# Reshaping a nanobody interface with the RNA-binding protein YhbY

The starting design was a nanobody modeled against YhbY, a ribosome assembly RNA-binding protein from a Marinimicrobia bacterium. It sat across two target helices and their neighboring loops, using CDR2, CDR3 and part of its framework. All structures and binding effects described here were computed, and none was tested experimentally.

Target sequence: MNLTSKQRKFLKSKAHHLKPKVLIGKNNISEGVISSIDDSLNTNELIKVRFHEGKVTEDRKKMLADSLKCQVVGCIGKILILFRQNQDKDKQKIKI

Starting nanobody: EVQLVESGGGLVQAGGSLRLSCVASGIDEKTRLTAWYRQPPGNERDWVATIVGSYKIYADSVKGRFTVSRDNAKNTLYLQMNSLEPEDTATYYCWDLSRGIWGQGTLVTVSS

Co-folded model of the target and the binder:
């Protein structure tokens, strides 16, 4: 699913005051980190993830988006904004 | 210097199977082979599968047909491809999460 420019701006606005839910530490992305991001996306749909070290390259963004089947809303420094809307409309928290 | 070497590609008839391997070679330490991508002729590189620990996730187009696995002792990533279709024709690349590097690829051609 591709976000439109309008949807992306909306999600960035909603994410503005969020604090990072998941910290990706020095040892790259682990199974535990993947599970934490998945759980957080299931609960909140829109989250921030903070990288402690390493460059947040397009390849890393793509790998996370592919593996977690989510959308990258934006990246500010080492903070990545991720969105995955719940498939069940009755459970959706963020309407786009 | 670390090099990633994919192998196991070749020409196969539709319905056939292939097993791809990706081995990290060189004098360096922590290579984390985590994903397979593929590039069909004239197209962009597409994600195929990811493995991190016991976590395995597949692209919808290959789910049920492909299996990713990893031998940590040999620092080798595998992709078992079954029920191959002409649409699976592509150069397959492995990806090293720790270094953000790609291998040179191995060509898989699936003919009808």
């Amino acid at each position: 699913m591709n976000l439109t420019s309008k949807q992306r701006k909306f999600l960035k606005s909603k994410a503005h005051h969020l604090k990072p839910k998941v910290l990706i530490g020095k040892n790259n992305i682990s199974e535990g980190v993947i599970s934490s991001i998945d759980d957080s996306l299931n609960t909140n749909e829109l989250i921030k993830v903070r990288f402690h070290e390493g460059k947040v390259t397009e390849d890393r963004k793509k790998m996370l988006a592919d593996s977690l089947k989510c959308q990258v809303v934006g990246c500010i420094g080492k903070i990545l904004i991720l969105f995955r809307q719940n498939q069940d409309k009755d459970k959706q928290k963020i309407k786009i | 210097e670390v090099q990633l070497v994919e192998s196991g590609g070749g020409l196969v008839q539709a319905g056939g199977s292939l097993r791809l391997s990706c081995v990290a070679s060189g004098i360096d330490e922590k290579t984390r082979l985590t994903a397979w991508y593929r590039q069909p002729p004239g197209n962009e590189r597409d994600w195929v599968a990811t493995i991190v620990g016991s976590y395995k996730i597949y692209a919808d187009s290959v789910k049920g047909r492909f299996t990713v696995s990893r031998d940590n002792a040999k620092n080798t990533l595998y992709l078992q491809m079954n029920s191959l279709e002409p649409e699976d024709t592509a150069t397959y690349y492995c990806w090293d999460l720790s270094r953000g590097i790609w291998g040179q690829g191995t060509l898989v051609t699936v003919s009808s």

Numbering runs sequentially along each chain, with no antibody scheme applied. The binder's CDR2 met target S30, E31 and I34 and extended to S67 and K69. In CDR3, W95 lay against target D59 and R60, and L97 against N28, I29 and M63. Framework residues Y37, W47 and W102 lined the target helix running from D59 to L68, while binder D60 formed a salt bridge with target K69.

Each variant was built on the current lead, the best design up to that point, and compared with it. Swaps always refer to binder residues.

## CDR2 and the helix carrying target E31

S54T left predicted binding about the same and was not kept. Serine hydrogen-bonded to target E31 through both backbone and side chain. Threonine, which also has a hydroxyl, preserved both bonds, and its extra methyl group added no evident benefit.

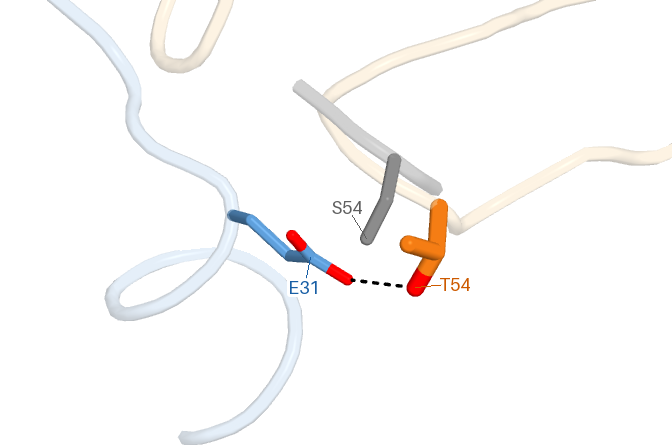
S54T beside target E31, with the old side chain in gray, the new one in orange and target residues in blue. Only one of the repeated predictions is pictured each time, with dashes for its possible hydrogen bonds; the text counts only contacts that most of the models share.

Y55N came out far behind in the prediction. Tyrosine had rested against target E31 and I34 and hydrogen-bonded to the backbone of S67. With asparagine, the binder could not be placed reliably. A short polar side chain probably cannot replace the broad ring covering the hydrophobic I34.

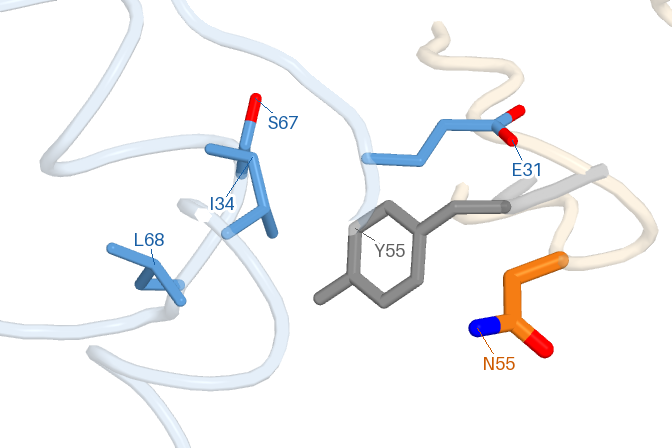
Y55N with target E31, I34, S67 and L68.

Y58Q ranked about level with the current lead, which stayed in place. Tyrosine had only grazed target K69, whereas glutamine made a backbone hydrogen bond to it. Binder L33 also reached target M63, and binder S98 bonded to N28, yet these additions brought no net advantage.

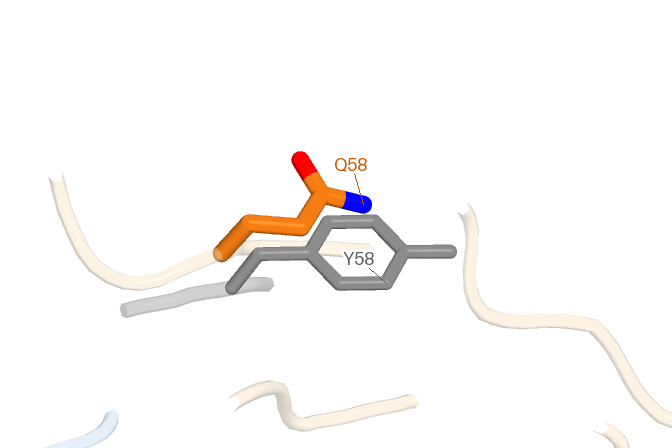
Y58Q, with no target residue close enough to be drawn.

## The CDR3 edge near target T57

G100D was predicted to improve binding and became the current lead. Glycine had hardly reached target D59. Aspartate lay against T57 and D59 and hydrogen-bonded to T57. That bond plausibly outweighed both the like charge of D59 and the loss of contact between binder L97 and target M63.

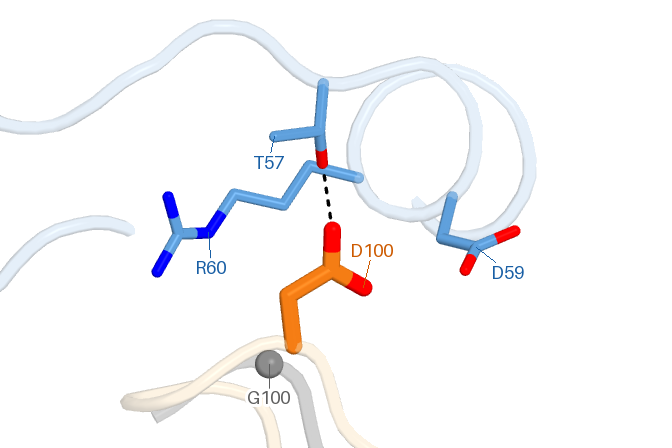
G100D with target T57, D59 and R60.

## CDR2 along target S30 to I34

V52N ranked far lower. Valine had nestled against target S30 and E31, and the asparagine variant gave no dependable model of the complex. The two side chains are similar in size, so the likely problem was putting an amide, which needs hydrogen-bond partners, into a spot suited to nonpolar contact.

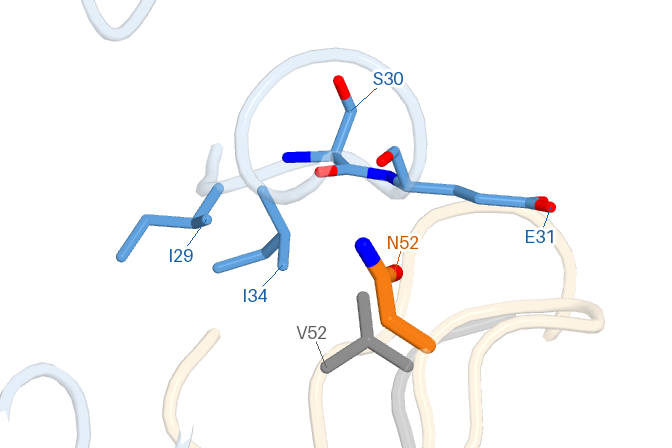
V52N with target I29, S30, E31 and I34.

Y55F made little difference to the prediction and was not adopted. Phenylalanine covered target E31 and I34 just as tyrosine did, and in this lead's model tyrosine showed no bond to S67. Together with Y55N, this suggested that the ring mattered more than its hydroxyl.

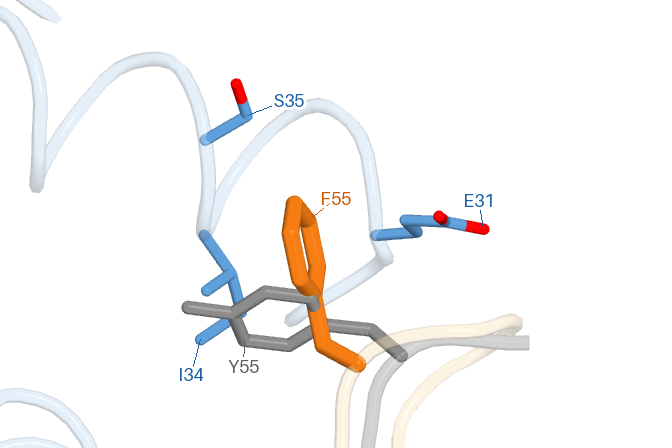
Y55F with target E31, I34 and S35.

G53D came out ahead in the prediction and was carried forward. Where glycine had scarcely met target E31, aspartate lay against it and hydrogen-bonded to its backbone. Binder R32 also gained a bond to the backbone of target I29. These contacts apparently compensated for bringing two acidic side chains close together.

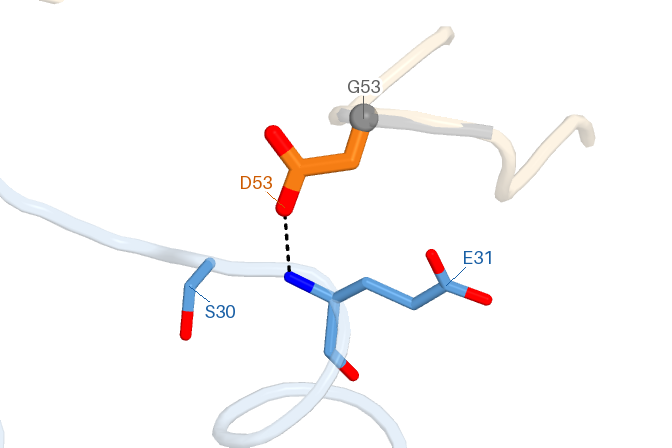
G53D with target S30 and E31.

Together, D53Y and Y55D were predicted to impair binding severely. They removed the aspartate bonded to target E31 and the ring over I34, which in this lead also bonded to the S67 backbone. No trustworthy arrangement emerged. Losing the ring echoed Y55N, but the damage could not be assigned to either swap alone.

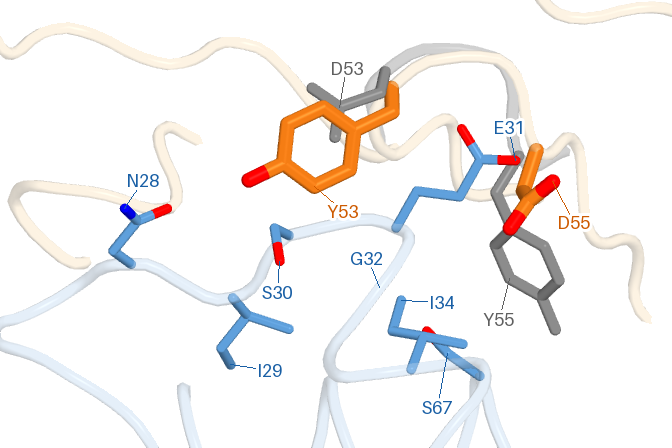
D53Y and Y55D, laid onto the earlier design's pose, with target residues including E31, I34 and S67.

## CDR3 between target I29 and R60, with accompanying CDR2 swaps

L97I ranked lower than the current lead. Leucine had touched target I29 and R60. Isoleucine kept I29 and the backbone hydrogen bond to R60, but traded the side-chain contact with R60 for one with M63. Its branch close to the backbone may have fitted less well, although the contacts alone did not settle the cause.

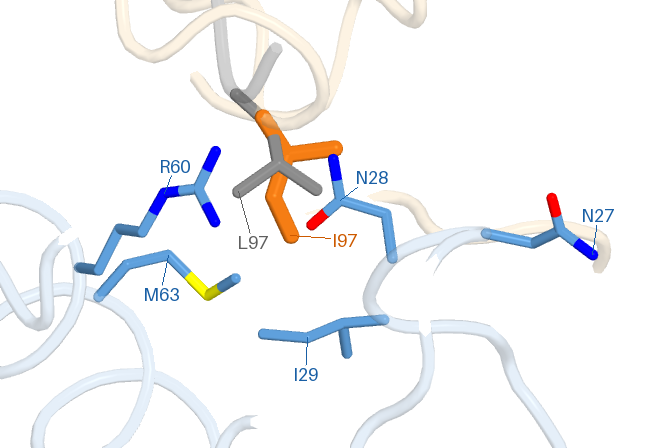
L97I with target N28, I29, R60 and M63.

The pair S54L and D100S fell far behind in the prediction. Leucine lost both of serine's hydrogen bonds to target E31, while serine at binder position 100 lost the bond to T57 and only skimmed T57 and D59. Binder L97 regained target M63, but two polar anchors had gone at once, and their separate costs remained unknown.

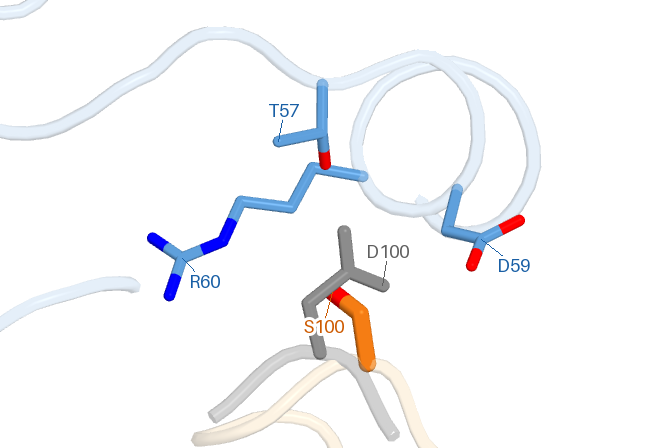
D100S with target T57, D59 and R60.

With L97M the ranking hardly moved, so leucine stayed. Flexible methionine touched target N28, I29 and M63 and kept the backbone bond to R60. However, it gave up the side-chain contact with R60, and binder R32 lost its bond to target I29. Gains and losses may have canceled.

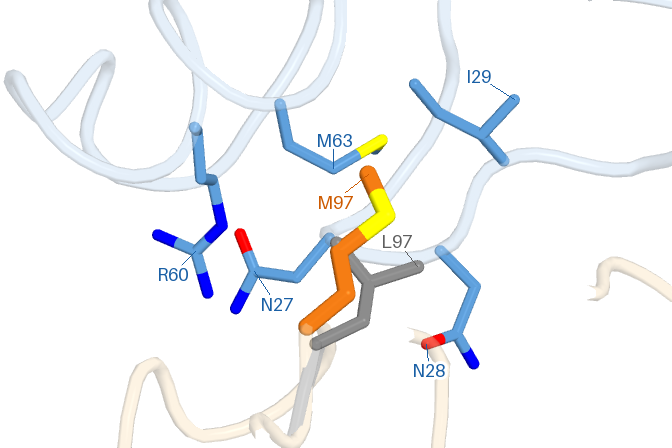
L97M with target N28, I29, R60 and M63.

Combining T50Y with D100W gave a far lower ranking. Threonine had touched and hydrogen-bonded to target S67, and aspartate had done the same with T57. With bulky aromatics in both places, the binder's position became uncertain. Crowding or lost hydrogen bonds could have been responsible, at either site or both.

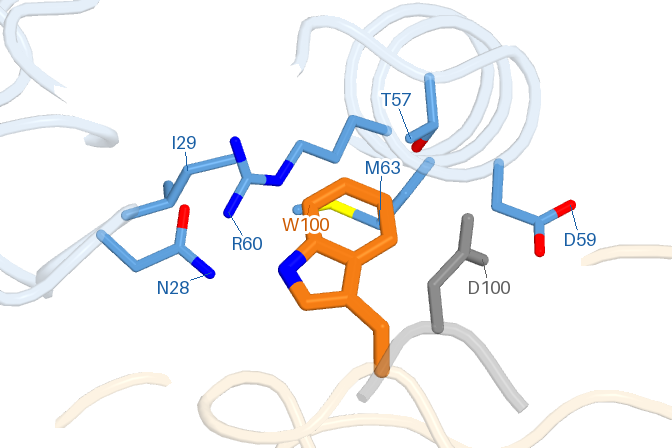
D100W with target residues including T57, D59 and R60.

D100E was roughly neutral in the prediction, and aspartate was retained. The longer glutamate kept the bond to target T57, avoided the close approach to D59 and formed a salt bridge with R60. Binder L97 regained target M63, but binder S98 lost its backbone bond to R60. Both acids reached T57, which may have been the feature that counted.

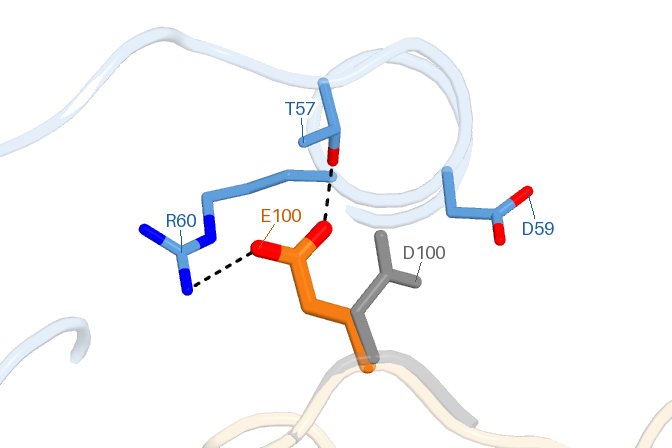
D100E with target T57, D59 and R60.

L97W was predicted to improve binding and took over as the current lead. Tryptophan kept leucine's contacts with target I29 and R60, including the backbone bond, and extended to F51, M63 and L64. Binder V52 also gained contact with target I29. The large indole probably filled a hydrophobic pocket that leucine, isoleucine and methionine had only partly occupied.

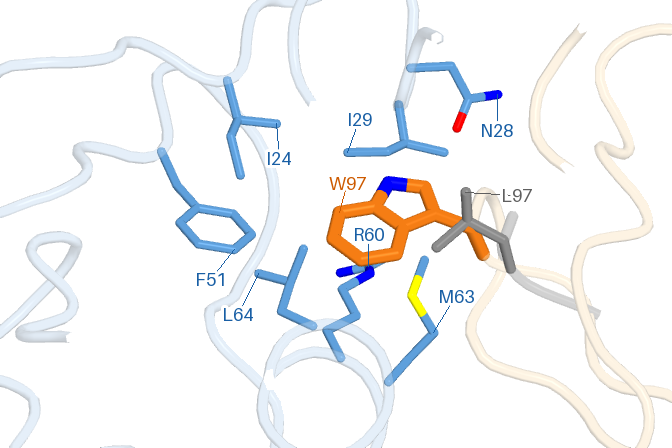
L97W with target I24, I29, F51, R60, M63 and L64.

## CDR2, CDR1 and CDR3 around the target loop from N27 to S30

V52R came out far behind in the prediction. Valine had been lying against target I29 and S30, and arginine left the complex without a reliable model, even though the acidic E31 was nearby. With asparagine having fared similarly, the position appeared to need a compact, nonpolar side chain.

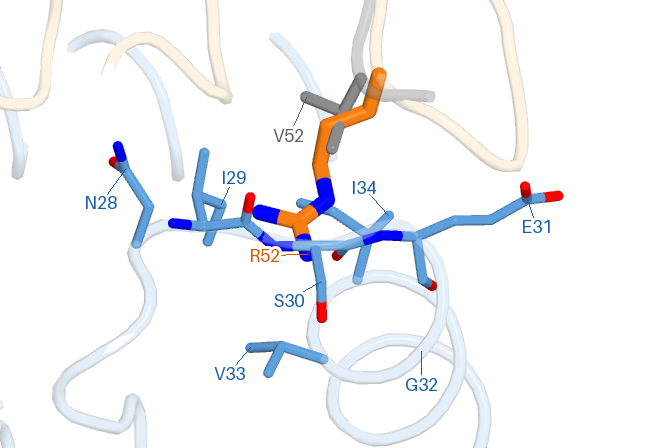
V52R, laid onto the earlier design's pose, with target residues including I29, S30, E31 and I34.

K30R with S98L left the ranking essentially unchanged, and neither was kept. In CDR1, lysine had brushed target N28, and arginine found no consistent partner. In CDR3, leucine lost serine's hydrogen bond to N28 but kept the backbone bond to target R60, while binder R32 gained contact with I29. The N28 bond seemed dispensable in this combination.

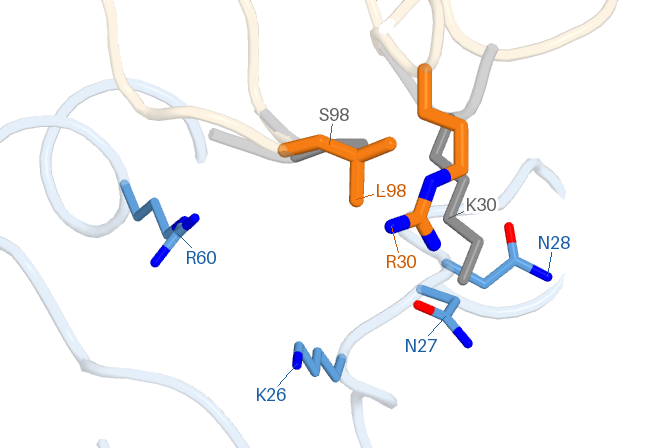
S98L and K30R with target K26, N27, N28 and R60.

Y58F produced no meaningful shift in predicted binding and was set aside. Both rings made only glancing contact with target K69. Since glutamine had also been neutral, this side chain probably contributed little to the interface.

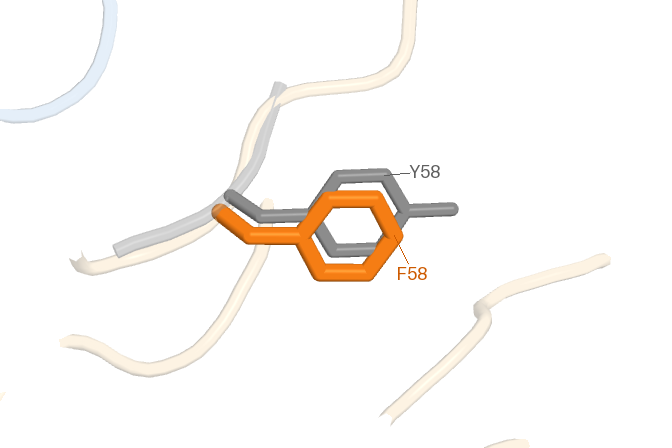
Y58F, with no target residue near enough to be shown.

R32H ranked alongside the current lead without replacing it. This CDR1 arginine had touched target N28. Histidine added contact with I29 and a hydrogen bond to its backbone, and binder S98 gained a bond to the backbone of target N27. The contacts did not explain why these additions gave no advantage.

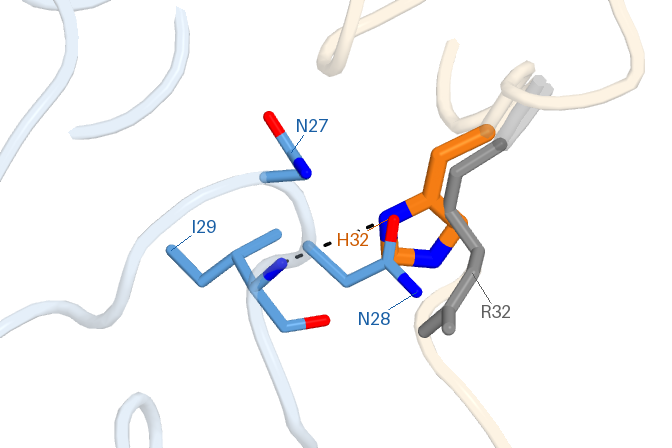
R32H with target N27, N28 and I29.

## CDR2 between the two target helices

Y55W with I57R was predicted to improve binding, and both swaps were kept. Tryptophan retained tyrosine's contacts with target E31 and I34 and also lay against S67 and L68, spanning the two helices. Arginine gave up isoleucine's contacts with S67 and K69 and formed a salt bridge with target D38. Binder V52 gained target I34, and binder S98 bonded to the N27 backbone. Wider nonpolar coverage and charge pairing were both plausible causes, but neither swap was tried alone.

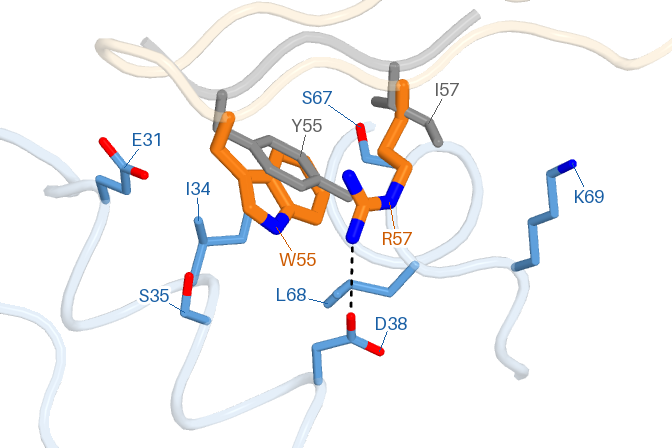
Y55W and I57R with target E31, I34, D38, S67, L68 and K69.

## What the predictions favor on YhbY

The best design overall carried G53D, Y55W, I57R, L97W and G100D. It ranked far higher than the start, and its interface was modeled with confidence.

Final nanobody: EVQLVESGGGLVQAGGSLRLSCVASGIDEKTRLTAWYRQPPGNERDWVATIVDSWKRYADSVKGRFTVSRDNAKNTLYLQMNSLEPEDTATYYCWDWSRDIWGQGTLVTVSS

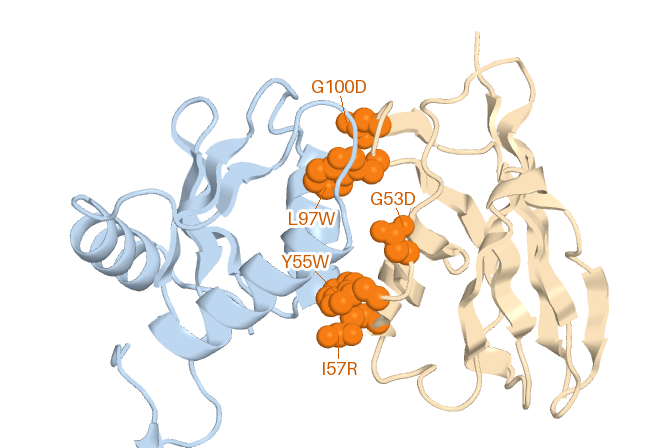
The whole final complex, with the target in pale blue, the binder in pale orange and the side chains that differ from the start as orange spheres.

The predictions favor aromatic side chains at two hydrophobic sites. Tryptophan at binder position 97 reached target I24, I29, F51, M63 and L64 in the final model. A ring at binder position 55 covered target I34, with tyrosine and phenylalanine about equal. Tryptophan there was favored in combination with binder R57, which paired with target D38. Binder position 52 did best with a small, nonpolar valine.

Around these sites, the models favor well-placed hydrogen bonds: aspartate at binder position 53 and serine or threonine at 54 for target E31, and aspartate or glutamate at 100 for target T57. Nearby like charges were tolerated where such bonds formed. Binder Y37, W47, T50, W95 and W102 stayed along the helix from target D59 to L68, and binder D60 kept its salt bridge with target K69, although none was varied alone. Swaps at binder positions 30, 32, 58 and 98 offered no predicted gain.

The predictions argue against polar or charged residues at binder position 52, small polar replacements for the ring at 55, isoleucine at 97, and paired swaps that strip hydrogen bonds from target E31 or S67 together with T57.